# Shaping a minibinder for a nematode ankyrin repeat protein

The target, an ankyrin repeat protein from Meloidogyne incognita (possibly one domain of it): MDIFMASSIGNYALVEEYILNNNELVNYKNKKGWTPIMYSAQSGNMDVCKLLLDNGANPELTNDVGKNANDLAVYWGHPPFN

The starting 63-residue minibinder: SELEEEFEELYDYLEEKAKEYDKGAYGYLKNFPGTYDTEAEAIEALKELKEYIEKKIEKAKNQ

Modelled complex:
Amino acid sequence: MDIFMASSIGNYALVEEYILNNNELVNYKNKKGWTPIMYSAQSGNMDVCKLLLDNGANPELTNDVGKNANDLAVYWGHPPFN
Amino acid sequence: SELEEEFEELYDYLEEKAKEYDKGAYGYLKNFPGTYDTEAEAIEALKELKEYIEKKIEKAKNQ
Repeated sequence: MDIFMASSIGNYALVEEYILNNNELVNYKNKKGWTPIMYSAQSGNMDVCKLLLDNGANPELTNDVGKNANDLAVYWGHPPFN
Repeated sequence: SELEEEFEELYDYLEEKAKEYDKGAYGYLKNFPGTYDTEAEAIEALKELKEYIEKKIEKAKNQ
């Protein structure tokens, strides 16, 4: 289970483990331009969002359709975070 | 192809179950990443998600 899937389903411990092993993952973009915090924001997993932010996640990065993490949170019916 | 059919059947099953049981898994499927190089790798990723979702379903049935 990669960091993107773990972020989307809210597996805090696995996301934390990935970041501890390679902090560069915190802002990695997959083939759709999604970062881990975009998935956690879309799902409303605010504990994972905070974990990612505390480790240097940039919530202003945009995916291939121009949406950032806050845009995705709102689009999927969650309050904006930050 | 047979792999394409396996992927589609697995994806459709998981999307239906995730919609009912786990919104985080559902959102992942709706924005399924292209982080894999082959359909076999994509199917393996979906099988990992299947194990997760089926544990959620079993837990819900036992309540």

The target's site combines helix residues (Phe4, Met5, Ser8, Ile9, Tyr39, Gln42, Ser43, Trp76) with loop residues (Met1, Asp2, Asn30, Lys31, Lys32, Trp34, His78). All structures and outcomes come from computed models rather than measurements. Each variant makes replacements in the best binder so far, called the reference, and is compared with it.

## Tyr26 to Asp, Tyr28 to Arg

Q: Binder Tyr26 rests on target Trp76, and Tyr28 on target Phe4, Met5, Ser8 and Tyr39. What if they become Asp and Arg?

A: The variant scores far below the reference, with no reliable placement on the target. Charges probably suit these largely nonpolar surfaces poorly, though neither replacement can be blamed alone.

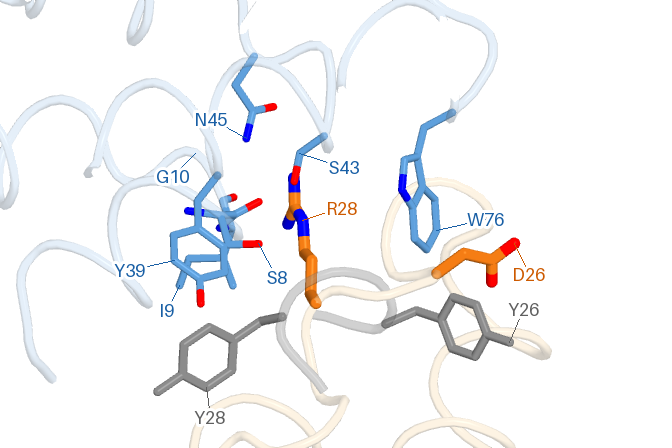
Tyr26 to Asp and Tyr28 to Arg on the earlier pose near target Tyr39 and Trp76, with old side chains gray, new ones orange and target residues blue. Dashes in these pictures mark polar contacts in a single prediction; the text counts only contacts that most of the models share.

## Ala45 to Met, Glu48 to Asp

Q: In the binder's third helix, Ala45 grazes target Met5, and Glu48 hydrogen-bonds to the target's Met1 backbone. How do Met45 and Asp48 fare?

A: They come out ahead in the prediction and enter the reference. Met45 brushes target Asp2 and Met5, while Asp48 keeps the bond and also rests against Met1, suggesting a closer fit.

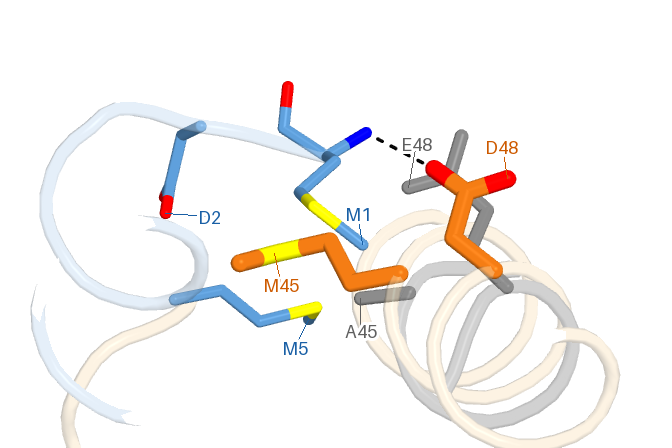
Ala45 to Met and Glu48 to Asp beside target Met1, Asp2 and Met5.

## Gly34 to Pro, Thr35 to Glu

Q: In the binder's loop, Gly34 skims target Lys31 and Lys32, and Thr35 now leans on Lys32. What do Pro34 and Glu35 do?

A: They are expected to hurt. Both hydrogen-bond to target Lys31, Pro34 meets target Lys32, and Glu35 meets target Asn30. Loop strain may outweigh these contacts.

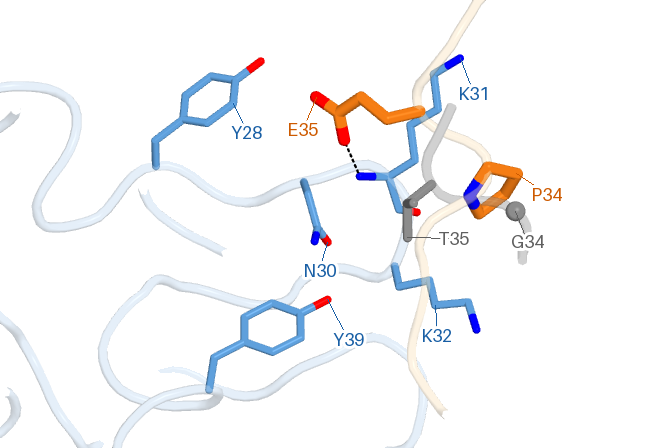
Gly34 to Pro and Thr35 to Glu near target Asn30, Lys31 and Lys32.

## Gly27 to Lys, Tyr28 to Leu

Q: The binder's Gly27 backbone hydrogen-bonds to target Gln42, and Tyr28 covers the patch around target Met5. What about Lys27 with Leu28?

A: The pair is predicted to destabilize the complex greatly. No dependable pose emerges, so contacts cannot show why.

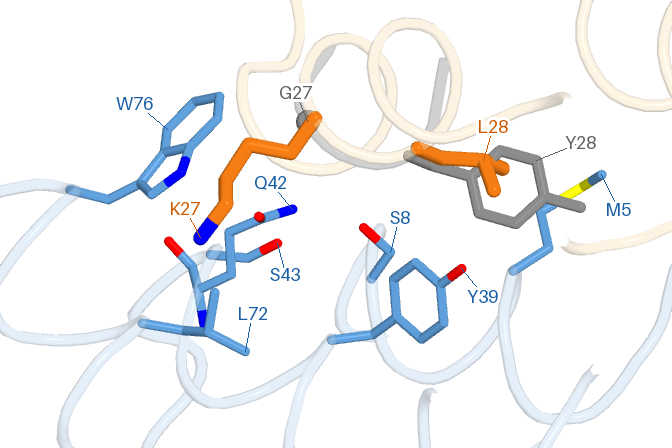
Gly27 to Lys and Tyr28 to Leu on the earlier pose, near target Met5, Tyr39, Gln42 and Trp76.

## Tyr26 to Ile

Q: Binder Tyr26 lies against target Trp76. What happens with Ile?

A: The variant scores below the reference. Ile26 makes no lasting target contact, so the ring's reach probably matters.

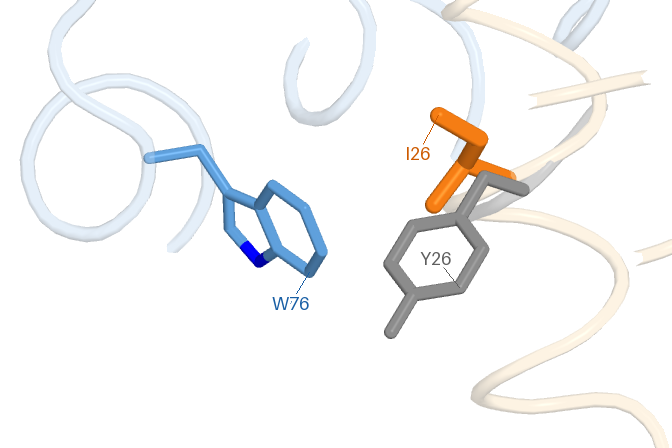
Tyr26 to Ile near target Trp76.

## Gly27 to Arg, Thr35 to Ser

Q: Binder Gly27 bonds to target Gln42, and Thr35 touches target Lys32. How do Arg27 and Ser35 compare?

A: They come out far behind in the prediction. Arg27 hydrogen-bonds to target Ile9, Ser43 and Asn45, and Ser35 to target Lys32. But the binder shifts: its Gly24 loses a backbone bond to target Ser8, and its Tyr28 leaves target Phe4 and Tyr39. The new bonds apparently cannot compensate.

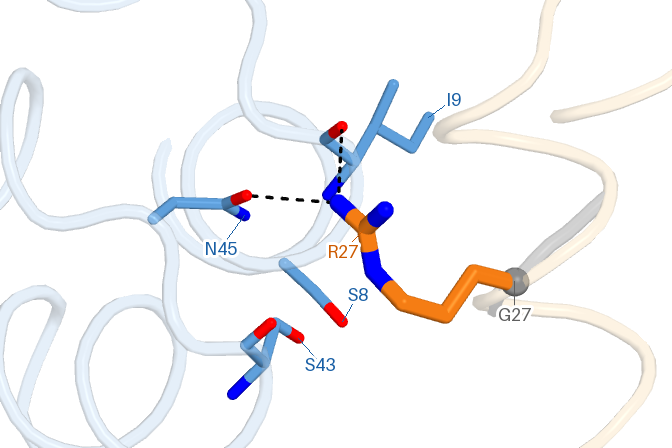
Gly27 to Arg near target Ile9, Ser43 and Asn45, with the old binder laid onto the new pose.

## Lys23 to Pro, Tyr28 to Phe

Q: Binder Lys23 grazes target His78, and Tyr28 spans target Phe4, Met5, Ser8 and Tyr39. What follows from Pro23 and Phe28?

A: This is expected to be a much weaker binder. Pro23 has no steady contact, Phe28 slides onto target Met5, Ser8 and Ile9, and the shifted binder loses backbone bonds to target Ser8 and Gln42. Proline's rigidity, the missing hydroxyl or both could be responsible.

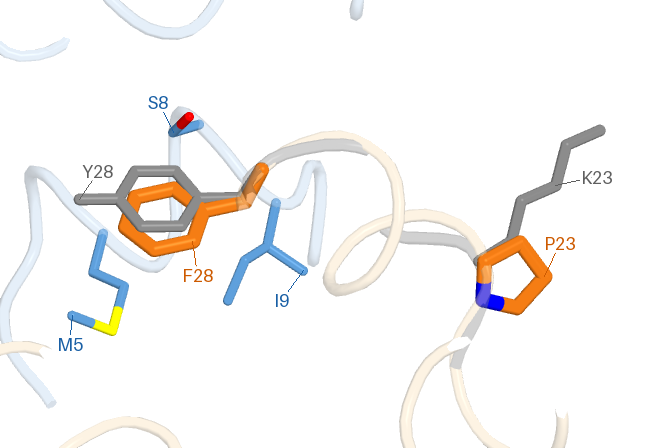
Lys23 to Pro and Tyr28 to Phe with target Met5, Ser8 and Ile9, the old binder laid onto the new pose.

## Gly34 to Glu

Q: Binder Gly34 lightly touches target Lys31 and Lys32. What does Glu do beside these lysines?

A: It is expected to hurt. Glu34 makes a backbone hydrogen bond to Lys31 but no salt bridge. The loop may need a shape that glycine adopts more easily.

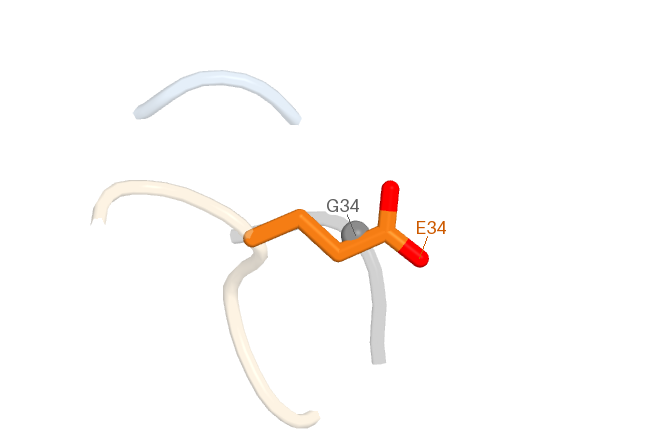
Gly34 to Glu, with no target residue near enough to draw.

## Gly34 to Val

Q: What if binder Gly34, at the edge of the same target lysines, becomes nonpolar Val?

A: The variant scores below the reference. Val34 finds no steady partner, and the binder moves, losing backbone bonds to target Ser8 and Gln42. This too suggests that the loop needs glycine's freedom.

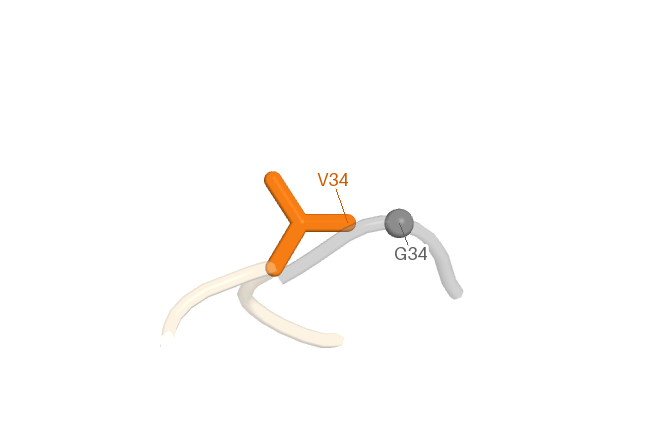
Gly34 to Val, with the old binder laid onto the new pose and no target residue near enough to draw.

## Ala25 to Glu

Q: Binder Ala25 only just reaches target Ile9. How does Glu fare there?

A: It falls far behind in the prediction, leaving no trustworthy pose. A larger, charged group probably fits badly beside nonpolar Ile9.

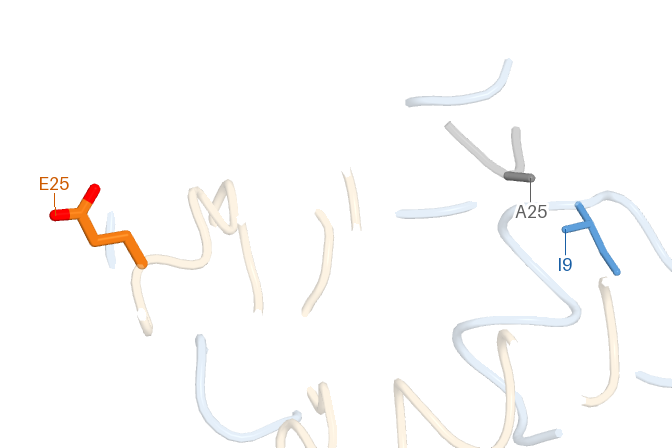
Ala25 to Glu on the earlier pose, beside target Ile9.

## Tyr28 to Leu

Q: Binder Tyr28 contacts target Phe4, Met5, Ser8 and Tyr39. What does Leu do on its own?

A: It is predicted to destabilize the complex. Leu28 keeps the other partners but misses Phe4, and binder Gly24 loses its bond to Ser8. Leucine seems too small for the patch. The loss is milder than with Lys27 alongside, which suggests that the lysine added harm.

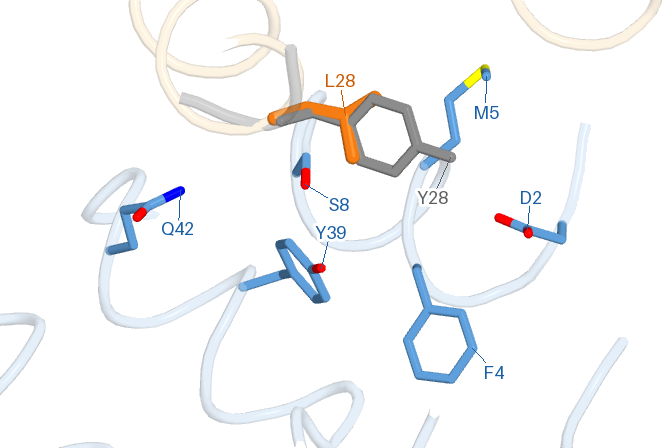
Tyr28 to Leu among target Phe4, Met5, Ser8 and Tyr39.

## Lys30 to Leu

Q: Binder Lys30 lies along target Trp76. What changes with Leu?

A: The variant scores above the reference and takes its place. Leu30 also sits against Trp76, and likely offers the ring a better nonpolar surface without a charge.

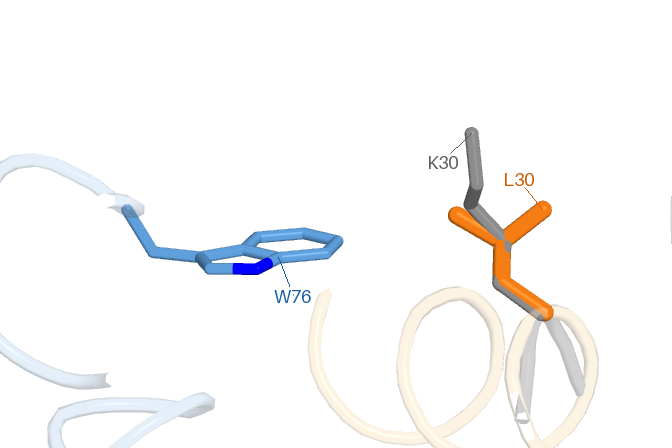
Lys30 to Leu beside target Trp76.

## Gly34 to Asp

Q: Binder Gly34 still skims target Lys31 and Lys32. How does Asp compare?

A: It comes out behind in the prediction. Asp34 rests on Lys32 and binder Met45 gains packing, but binder Pro33 loses its backbone bond to Lys32. Again, a side chain here may distort the loop.

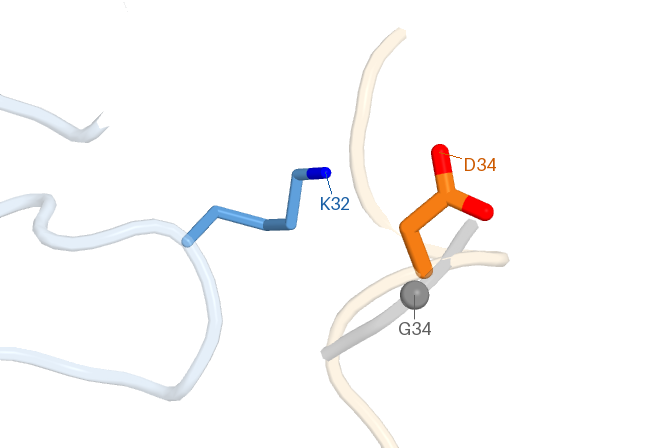
Gly34 to Asp beside target Lys32.

## Gly27 to Leu

Q: Binder Gly27 offers target Gln42 a backbone hydrogen bond. What happens with Leu?

A: This is expected to be a stronger binder, and it becomes the reference. Leu27 trades the bond for packing against target Gln42 and Trp76, and binder Asp37 settles against target Lys31. Leucine probably fills vacant space without the charge that Lys and Arg brought in their paired variants.

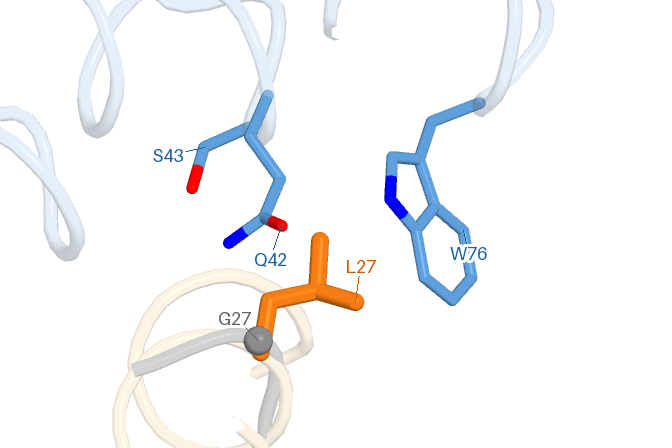
Gly27 to Leu near target Gln42, Ser43 and Trp76.

## Ala25 to Pro, Tyr52 to Phe

Q: Binder Ala25 brushes target Ile9, and binder Tyr52 presses against it. What do Pro25 and Phe52 do?

A: They are expected to hurt greatly, and no convincing pose remains. Proline may disrupt the second helix, but its effect cannot be separated from that of the lost hydroxyl.

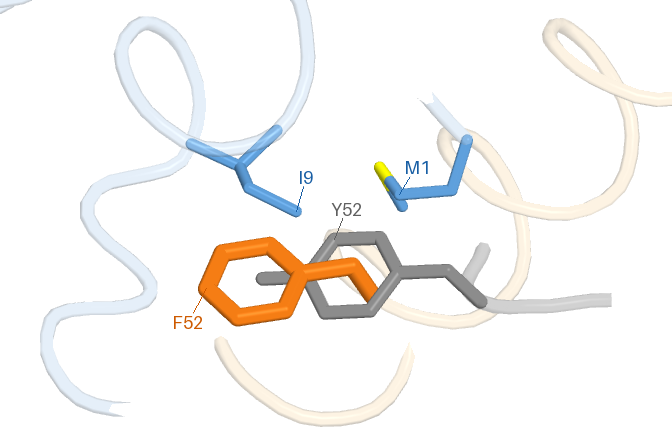
Tyr52 to Phe near target Met1 and Ile9.

## Asp48 to Tyr

Q: Binder Asp48 touches target Met1 and hydrogen-bonds to its backbone. How does Tyr fare?

A: It scores below the reference. Tyr48 still touches Met1 but lacks the bond, and binder Asn31 loses its bond to target Gln42. Bulk apparently cannot replace these polar links.

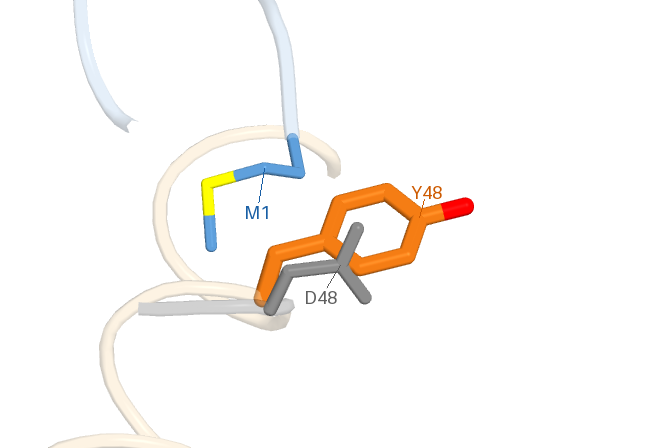
Asp48 to Tyr beside target Met1.

## What this target wants

The best design carries Ala45 to Met, Glu48 to Asp, Lys30 to Leu and Gly27 to Leu, and scores far above the start with a confidently predicted interface: SELEEEFEELYDYLEEKAKEYDKGAYLYLLNFPGTYDTEAEAIEMLKDLKEYIEKKIEKAKNQ

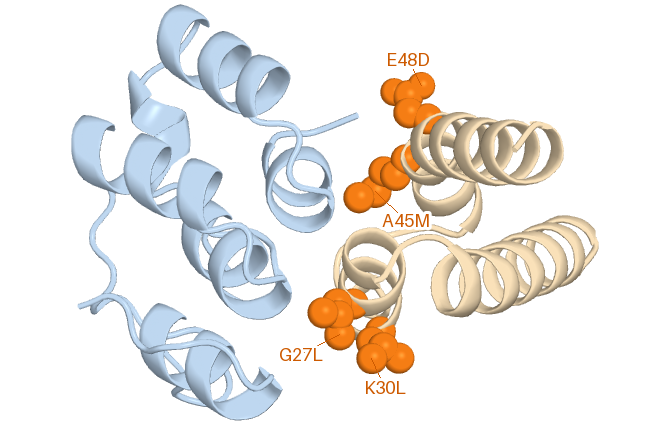
The final complex, with the target pale blue, the binder pale orange and the changed side chains as orange spheres.

The predictions favor a binder whose second helix covers the target's nonpolar surfaces. Tyr is preferred at position 28, across target Phe4, Met5, Ser8 and Tyr39. Near target Trp76, they favor Leu at 27 and 30, and Tyr over Ile at 26. Binder Gly24 and Asn31 add hydrogen bonds to target Ser8 and Gln42.

On the third helix, binder Leu49 and Tyr52 cover target Met5 and Ile9, while Asp48, favored together with Met45, bonds to target Met1. In the binder's loop, Gly34 is preferred to every alternative tried, even acids beside the target's lysines.

The predictions also favor keeping small Ala at 25, and avoiding charges against the nonpolar patches, proline in the second helix (tried only in pairs), and new contacts that come at the price of displacing Tyr28.